Side-chain changes in an antibody Fv designed against an HTH cro/C1-type domain-containing protein from Enterobacterales

Target sequence: MKGIPHAKVRAKLLSDPLSLLAYEEAHREAELALMLQNIREKAGITRTEIALRMGVTPPVVTRIEQNVIKASIHTLERYASACGSKLDIRAIDL

Starting design, numbered sequentially along each chain: VH: QVQLQESGPGLVKPSETLSLTCTVSGSSLSSLDIHWVRQPPGKGLEGLGVIYSNGSTFYNSALMSRVTISKDNSKSQVSLKMSSLTAADTAVYYCARERVPRGMDVWGQGTTVTVSS VL: DIQMTQSPSSLSASLGDRVTISCSASQGIRSRLNWYQQKPDGTVKLLIYYASNLQSGVPSRFSGSGSGTDYTLTISSLQPEDIATYYCQQRYDLPWTFGGGTKLEIK

In silico complex, binder last:
Amino acid sequence: MKGIPHAKVRAKLLSDPLSLLAYEEAHREAELALMLQNIREKAGITRTEIALRMGVTPPVVTRIEQNVIKASIHTLERYASACGSKLDIRAIDL
Amino acid sequence: QVQLQESGPGLVKPSETLSLTCTVSGSSLSSLDIHWVRQPPGKGLEGLGVIYSNGSTFYNSALMSRVTISKDNSKSQVSLKMSSLTAADTAVYYCARERVPRGMDVWGQGTTVTVSS
Amino acid sequence: DIQMTQSPSSLSASLGDRVTISCSASQGIRSRLNWYQQKPDGTVKLLIYYASNLQSGVPSRFSGSGSGTDYTLTISSLQPEDIATYYCQQRYDLPWTFGGGTKLEIK
């Protein structure tokens, strides 16, 4: 890693409002997707079994995982419940 | 805590339909996943199928044409129906509560079913 | 369906012995493997889940290990109340299938 070129690129990205918005959305989506993957792996069940527990089809489960930022809180709670987990959603001060 | 109790006829005739009931206490059936498992005399355990809290079912493929699992949340009862009985269906029948990630962590005592002329 | 093969089918051991029971899957099951104990009266209990995790209330003399296709249940020091038949079960893919069982007796 070269510090100065990376820092300069990141600073420019964060100073542009539209670029910053896109960056933040991608980061949140990656974190939520990793959370779903982690709770599924800990549960030790397949997407087929998650689908059965949710009352949907396996393609719907895949679509939720691939587009996680657009899933409702209700849908994410159902996914977590199917995996034997419970969501803990918090608002924090900035 | 959660308790399960199987009930049904002890003796049934070939070609008839078996009807068994699993009665759940200590928790709401609407939040539970319930399996049926049987054990023929001197043999091992065989899963028959599951009914999830939402009512979705999955059946053992070898038996799925003959087996139906249903429930009545208001009566806290899960039902197993199996058609076209033969002597090979003689077994102890269990219901079991499944919990992710644990598996079948609460079992009933089992009920013996004999299929005989 | 995933086939589960247990060995031995029966086993006789002395009190205090270390007992090992084997379970083999027809394909990799990524440690989605449970062990159950069935007492002579027919009562069934979960012992081990996810290959190595001890269920609540199960004595620490029970342990599980393995990966891929090959798994073991170990009793470090056999007690009289351990007279039972032991079953493995894969939870990797539906239908969840059981091994044939291992009947454990004390000499």

All structures and binding effects described here are computed predictions, not measurements.

1. How would you rate VH F58->I, in CDR-H2, as a change to the starting design, our first reference? Result: Harmful to binding, most likely. The ring of VH F58 rests against L52, on a target helix. With isoleucine, the model cannot place the binder reliably. Both side chains are hydrophobic, so the flat shape or longer reach of the ring may be what counts. The reference stays.

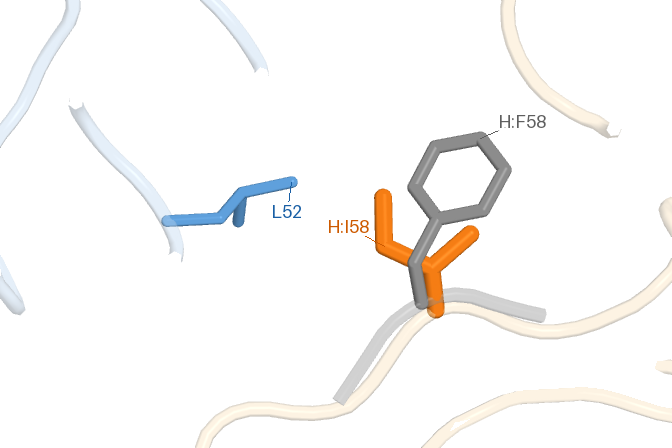
VH F58->I beside target L52, with the old side chain in gray, the new one in orange and target residues in blue. Each close-up shows one of several predicted models, with close polar atoms joined by dashes; only those that persist from model to model count as bonds in the text.

2. What would you expect VH P101->W, in CDR-H3, to do to the strength of binding, if anything? Result: Probably weaken it. VH P101 sits against target A43, whereas the tryptophan variant has no dependable binding geometry. Proline restricts the backbone, and replacing it may loosen the loop as well as crowd the site. The change is dropped.

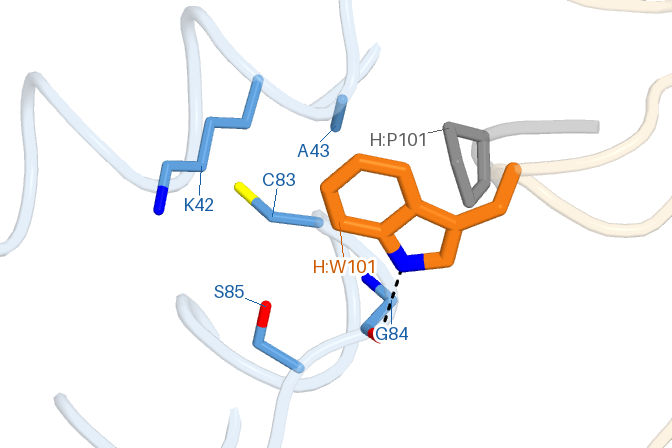
VH P101->W with target K42, A43, C83, G84 and S85.

3. Does the VH Y52->K variant, altered in CDR-H2, gain or lose affinity compared with the reference? Result: It is predicted to lose affinity. VH Y52 lies against target L52 and R53, and with lysine the docking becomes uncertain. A plausible reading is that the change removes a broad packing surface while bringing a positive charge toward the arginine. Tyrosine stays.

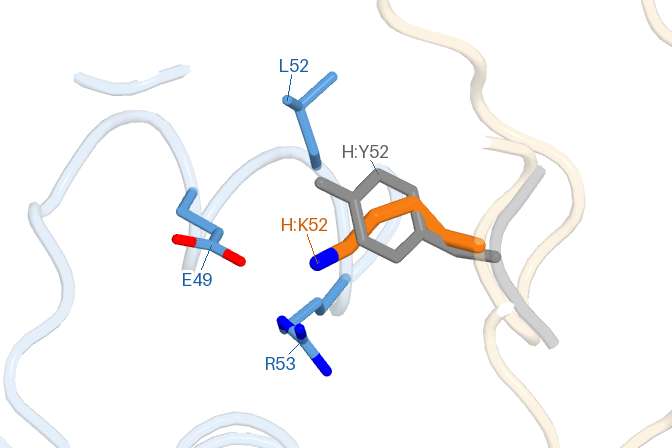
VH Y52->K, with the variant overlaid on the reference pose, near target E49, L52 and R53.

4. Is VH E98->D, in CDR-H3, worth making? Result: Probably not; binding is predicted to fall. VH E98 forms a salt bridge with target R53, although it also lies near the negative target E49. The aspartate variant yields no trustworthy complex. Aspartate keeps the charge but is one methylene shorter, so it may fail to reach the arginine. Glutamate is retained.

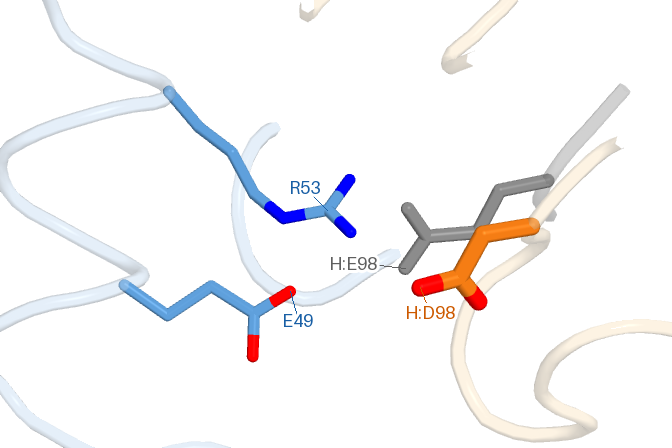
VH E98->D with target E49 and R53.

5. Would the binder bind better or worse after VH N54->D, in CDR-H2? Result: Worse, according to the prediction. VH N54 hydrogen-bonds to the target backbone at L52 and R53, and with aspartate no clear pose emerges. Backbone carbonyls near the end of a helix need donors. Asparagine can supply one and charged aspartate cannot, which could explain the loss. The reference is unchanged.

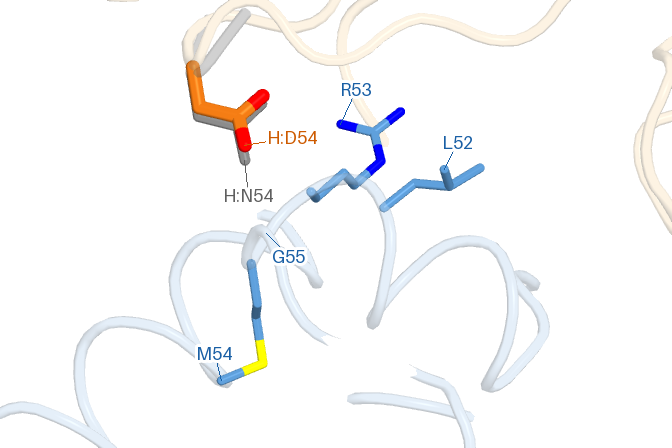
VH N54->D, with the variant overlaid on the reference pose, near target L52, R53, M54 and G55.

6. Does VH S56->N, in CDR-H2, enhance binding to the target? Result: Yes, it is predicted to. Serine and asparagine both hydrogen-bond to the backbone of target L52, so the contacts do not explain the gain. This variant becomes the reference.

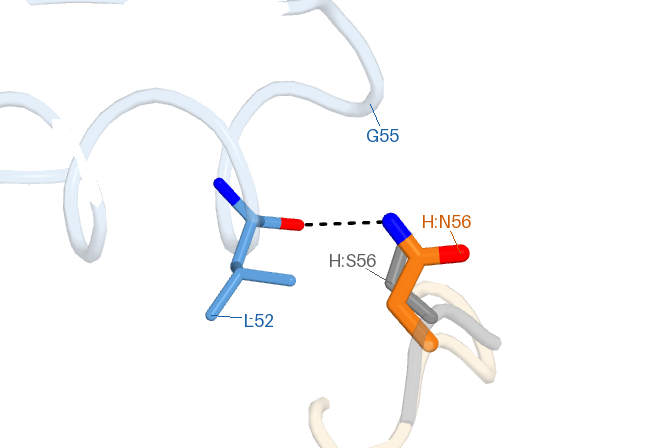
VH S56->N with target L52 and G55.

7. How would you rate VL W96->K, in CDR-L3, as a change to binding? Result: Beneficial, most likely. The tryptophan leans on target E49 without balancing its charge. Lysine forms a salt bridge with that glutamate, though it also comes near the positive target R53. The new attraction appears to outweigh both this repulsion and the loss of the ring. VL K96 joins VH N56 in the reference.

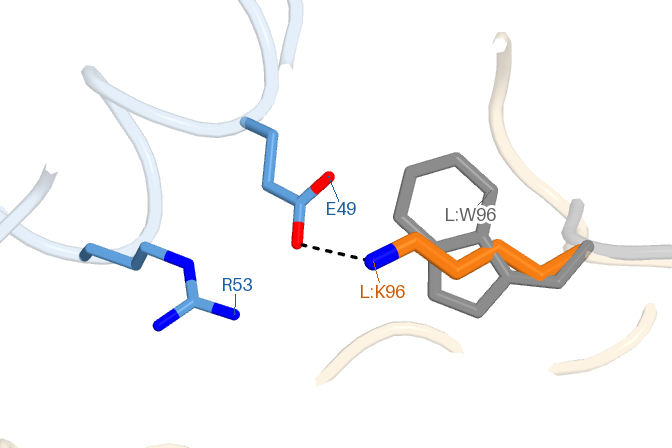
VL W96->K with target E49 and R53.

8. What would you expect VH V100->L, in CDR-H3, to do to the strength of binding? Result: Probably strengthen it. Valine contacts target A43, C83 and G84. Leucine keeps C83 and trades the others for target I45 and R53, which suggests that its extra length better fills a largely nonpolar patch. Its neighbors adjust too: VH P101 leaves target A43, while VL R91 gains a hydrogen bond to the A43 backbone and is no longer close to target R53. These shifts may share in the gain. VH L100 is carried forward.

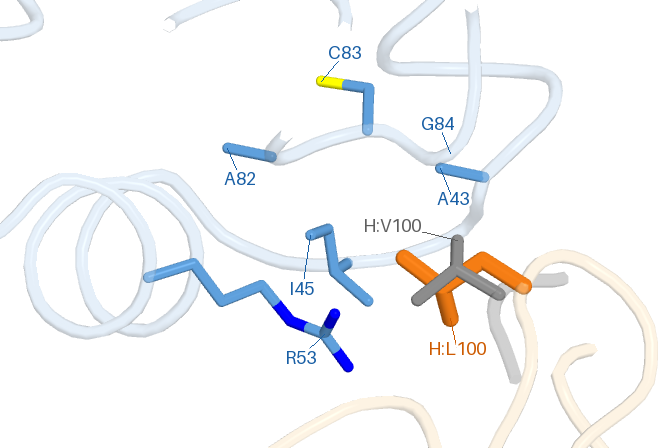
VH V100->L with target A43, I45, R53, A82, C83 and G84.

9. Does the VL D93->M variant, altered in CDR-L3, gain or lose affinity? Result: It is predicted to lose a great deal. VL D93 only grazes T46, in a target loop, and methionine makes no lasting contact. The binder shifts on the target, and VL Y50 comes away from target G44. So faint an original contact does not account for so large a loss; the acidic group may help indirectly, by supporting the loop or the binding orientation. Aspartate stays.

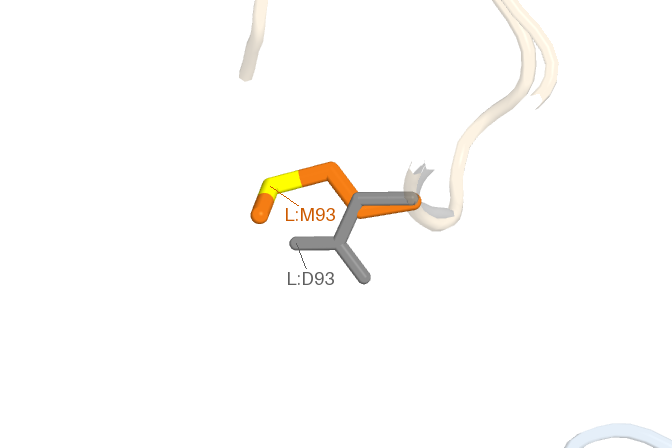
VL D93->M, with the old binder overlaid on the new pose and no target residue near enough to draw.

10. Is VL D93->E worth making instead? Result: Not for binding; little change is expected. Glutamate brushes target T46 much as aspartate does. Taken with the methionine variant, this suggests that charge or polarity matters here more than exact length. The reference keeps VL D93.

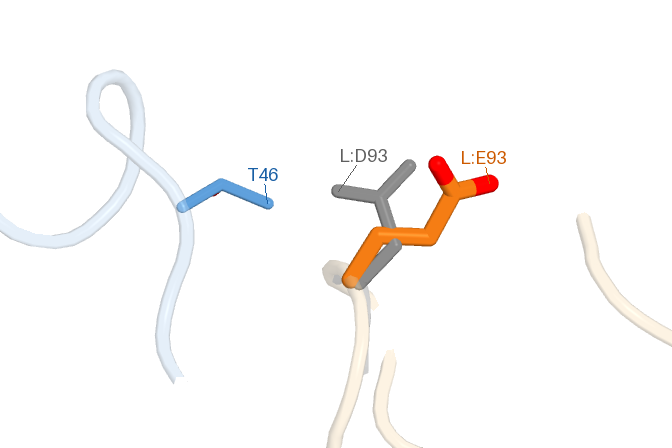
VL D93->E with target T46.

11. Would the binder bind better or worse after VL Y92->I, in CDR-L3? Result: Neither; predicted binding is similar. Tyrosine makes only glancing contact with target G44 and T46. Isoleucine does likewise and also skims target I45. VL K96 is no longer close to target R53, but this brings no evident benefit. The position seems peripheral, and the change is not adopted.

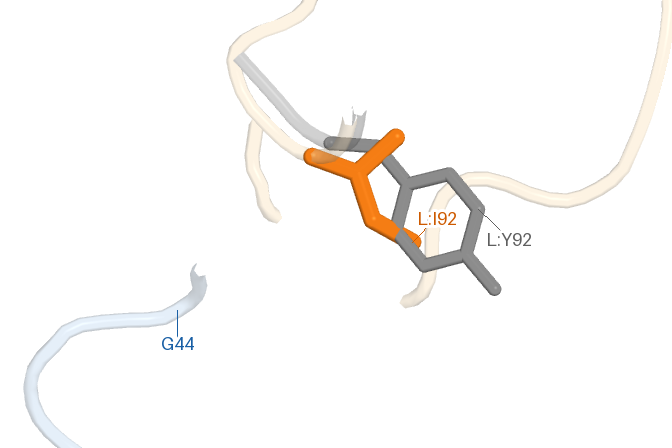
VL Y92->I with target G44.

12. Does the reversion VH N56->S enhance binding? Result: No, predicted binding is essentially unaltered. Either residue hydrogen-bonds to the backbone of target L52. The earlier advantage of asparagine does not reappear now that VL K96 and VH L100 are present, so it may depend on context or may not be robust. The reference keeps VH N56.

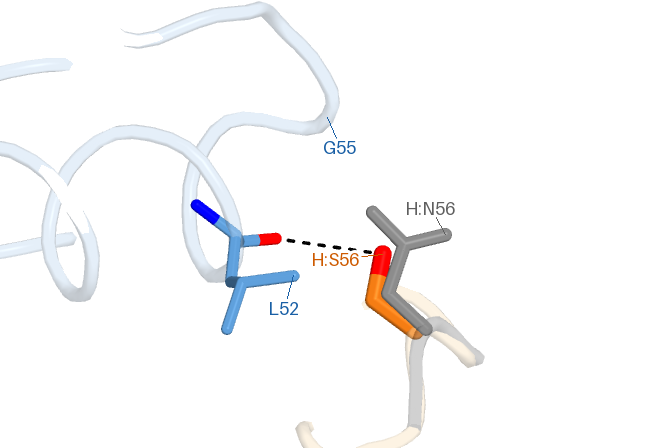
VH N56->S with target L52 and G55.

13. How would you rate VL Y92->F as a change to binding? Result: Neutral, most likely. Phenylalanine has the same light contact with target G44 and T46 as tyrosine. The hydroxyl appears dispensable, as the whole ring did in the isoleucine variant. The reference stands.

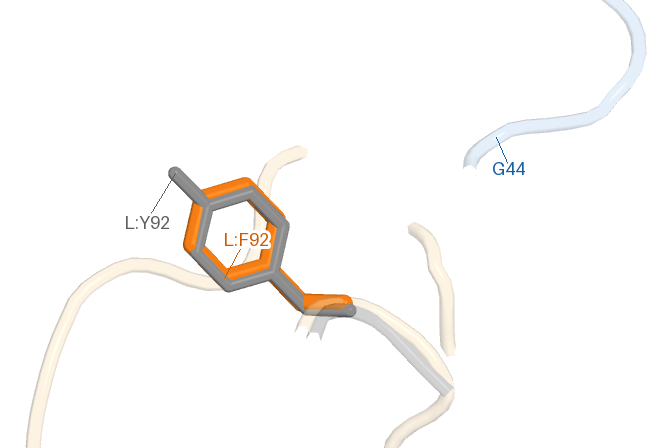
VL Y92->F with target G44.

14. What would you expect VL R91->Y, in CDR-L3, to do to binding? Result: Probably weaken it. Arginine hydrogen-bonds to the backbone of target A43, while tyrosine instead settles against target G44. VL Y50 loses both its own contact with G44 and its hydrogen bond to the backbone of target E41. The new ring thus seems to displace a useful neighbor while giving up a polar contact. Arginine is retained.

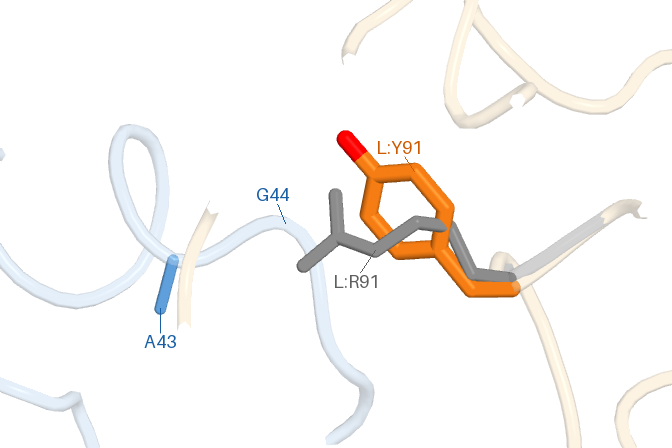
VL R91->Y with target A43 and G44.

15. Does the VH P101->D variant gain or lose affinity? Result: It loses affinity in the prediction. In the current reference the proline rests on target K42, but aspartate finds no stable partner, even with that lysine available. VL R32 gains a hydrogen bond to the backbone of target E41, and VL D93 moves against target T46. However, VL Y50 loses its hold on target E41 and G44, and VL R91 loses its bond to target A43. Since both tryptophan and aspartate fare worse, proline's effect on loop shape is a plausible common explanation. It stays.

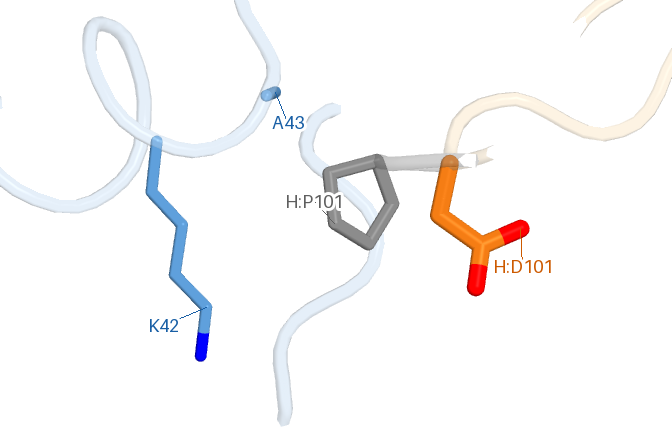
VH P101->D with target K42 and A43.

16. Is VL L94->F, in CDR-L3, worth making? Result: Probably not; weaker binding is expected. Leucine lies against target E49, and phenylalanine extends that contact to target L52. VH L100 and P101 also come against target A43, and VL K96 moves clear of target R53. In exchange, VH N54 loses its hydrogen bond to the backbone of target L52, while VL R91 loses its bond to target A43 and approaches the like-charged R53. The added bulk seems to buy packing at the expense of polar contacts. Leucine stays.

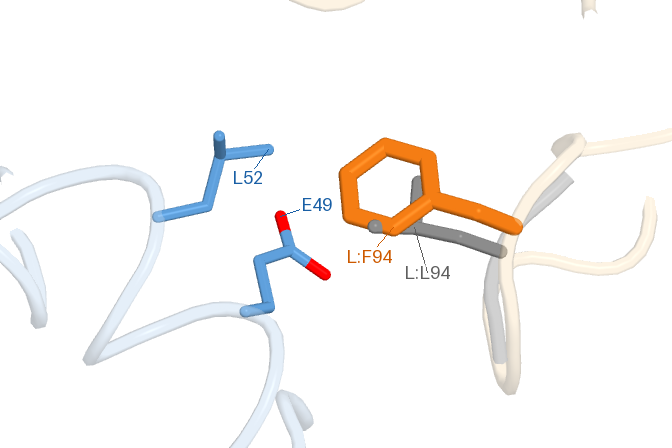
VL L94->F with target E49 and L52.

The best design overall carries VH S56->N/VH V100->L/VL W96->K. It is predicted to bind far better than the starting design, with moderate confidence in the modelled interface.

Final sequence: VH: QVQLQESGPGLVKPSETLSLTCTVSGSSLSSLDIHWVRQPPGKGLEGLGVIYSNGNTFYNSALMSRVTISKDNSKSQVSLKMSSLTAADTAVYYCARERLPRGMDVWGQGTTVTVSS VL: DIQMTQSPSSLSASLGDRVTISCSASQGIRSRLNWYQQKPDGTVKLLIYYASNLQSGVPSRFSGSGSGTDYTLTISSLQPEDIATYYCQQRYDLPKTFGGGTKLEIK

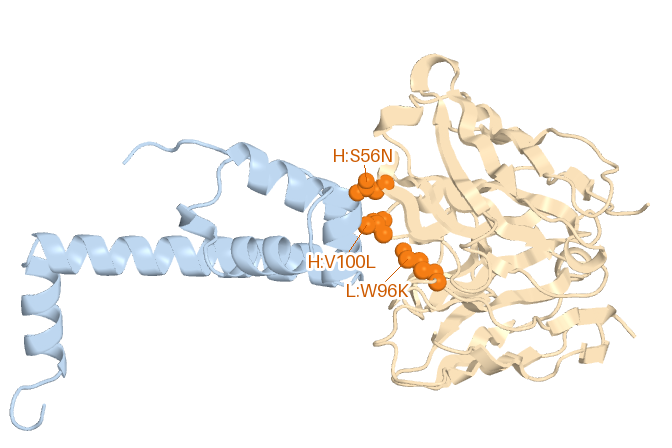
The whole final complex, with the target in pale blue, the binder in pale orange and the side chains that differ from the start as orange spheres.

On the target helix bearing E49, L52 and R53, the predictions favor matched charges flanked by aromatic packing. Target R53 pairs with VH D33 and the long acidic side chain of VH E98, while target E49 suits a lysine at VL 96 and a leucine at VL 94. Rings at VH 52 and 58 cover target L52, and the nearby target backbone takes neutral hydrogen-bond donors: asparagine at VH 54, and asparagine or serine at VH 56.

Toward target I45 and C83, the predictions favor leucine over valine at VH 100, followed by proline at VH 101. Target E41 pairs with VL R30 and R32, which were not varied, and VL Y50 and R91 hydrogen-bond to the target backbone at E41 and A43. VL 93 is best kept acidic despite its slight contact, whereas VL 92 accepts tyrosine, phenylalanine or isoleucine.

The predictions argue against shortening VH E98, charging VH 52 or 54, removing the VH F58 ring, replacing VH P101 or putting methionine at VL 93. They also disfavor rings at VL 91 and 94, where new packing comes with the loss of hydrogen bonds to the target backbone.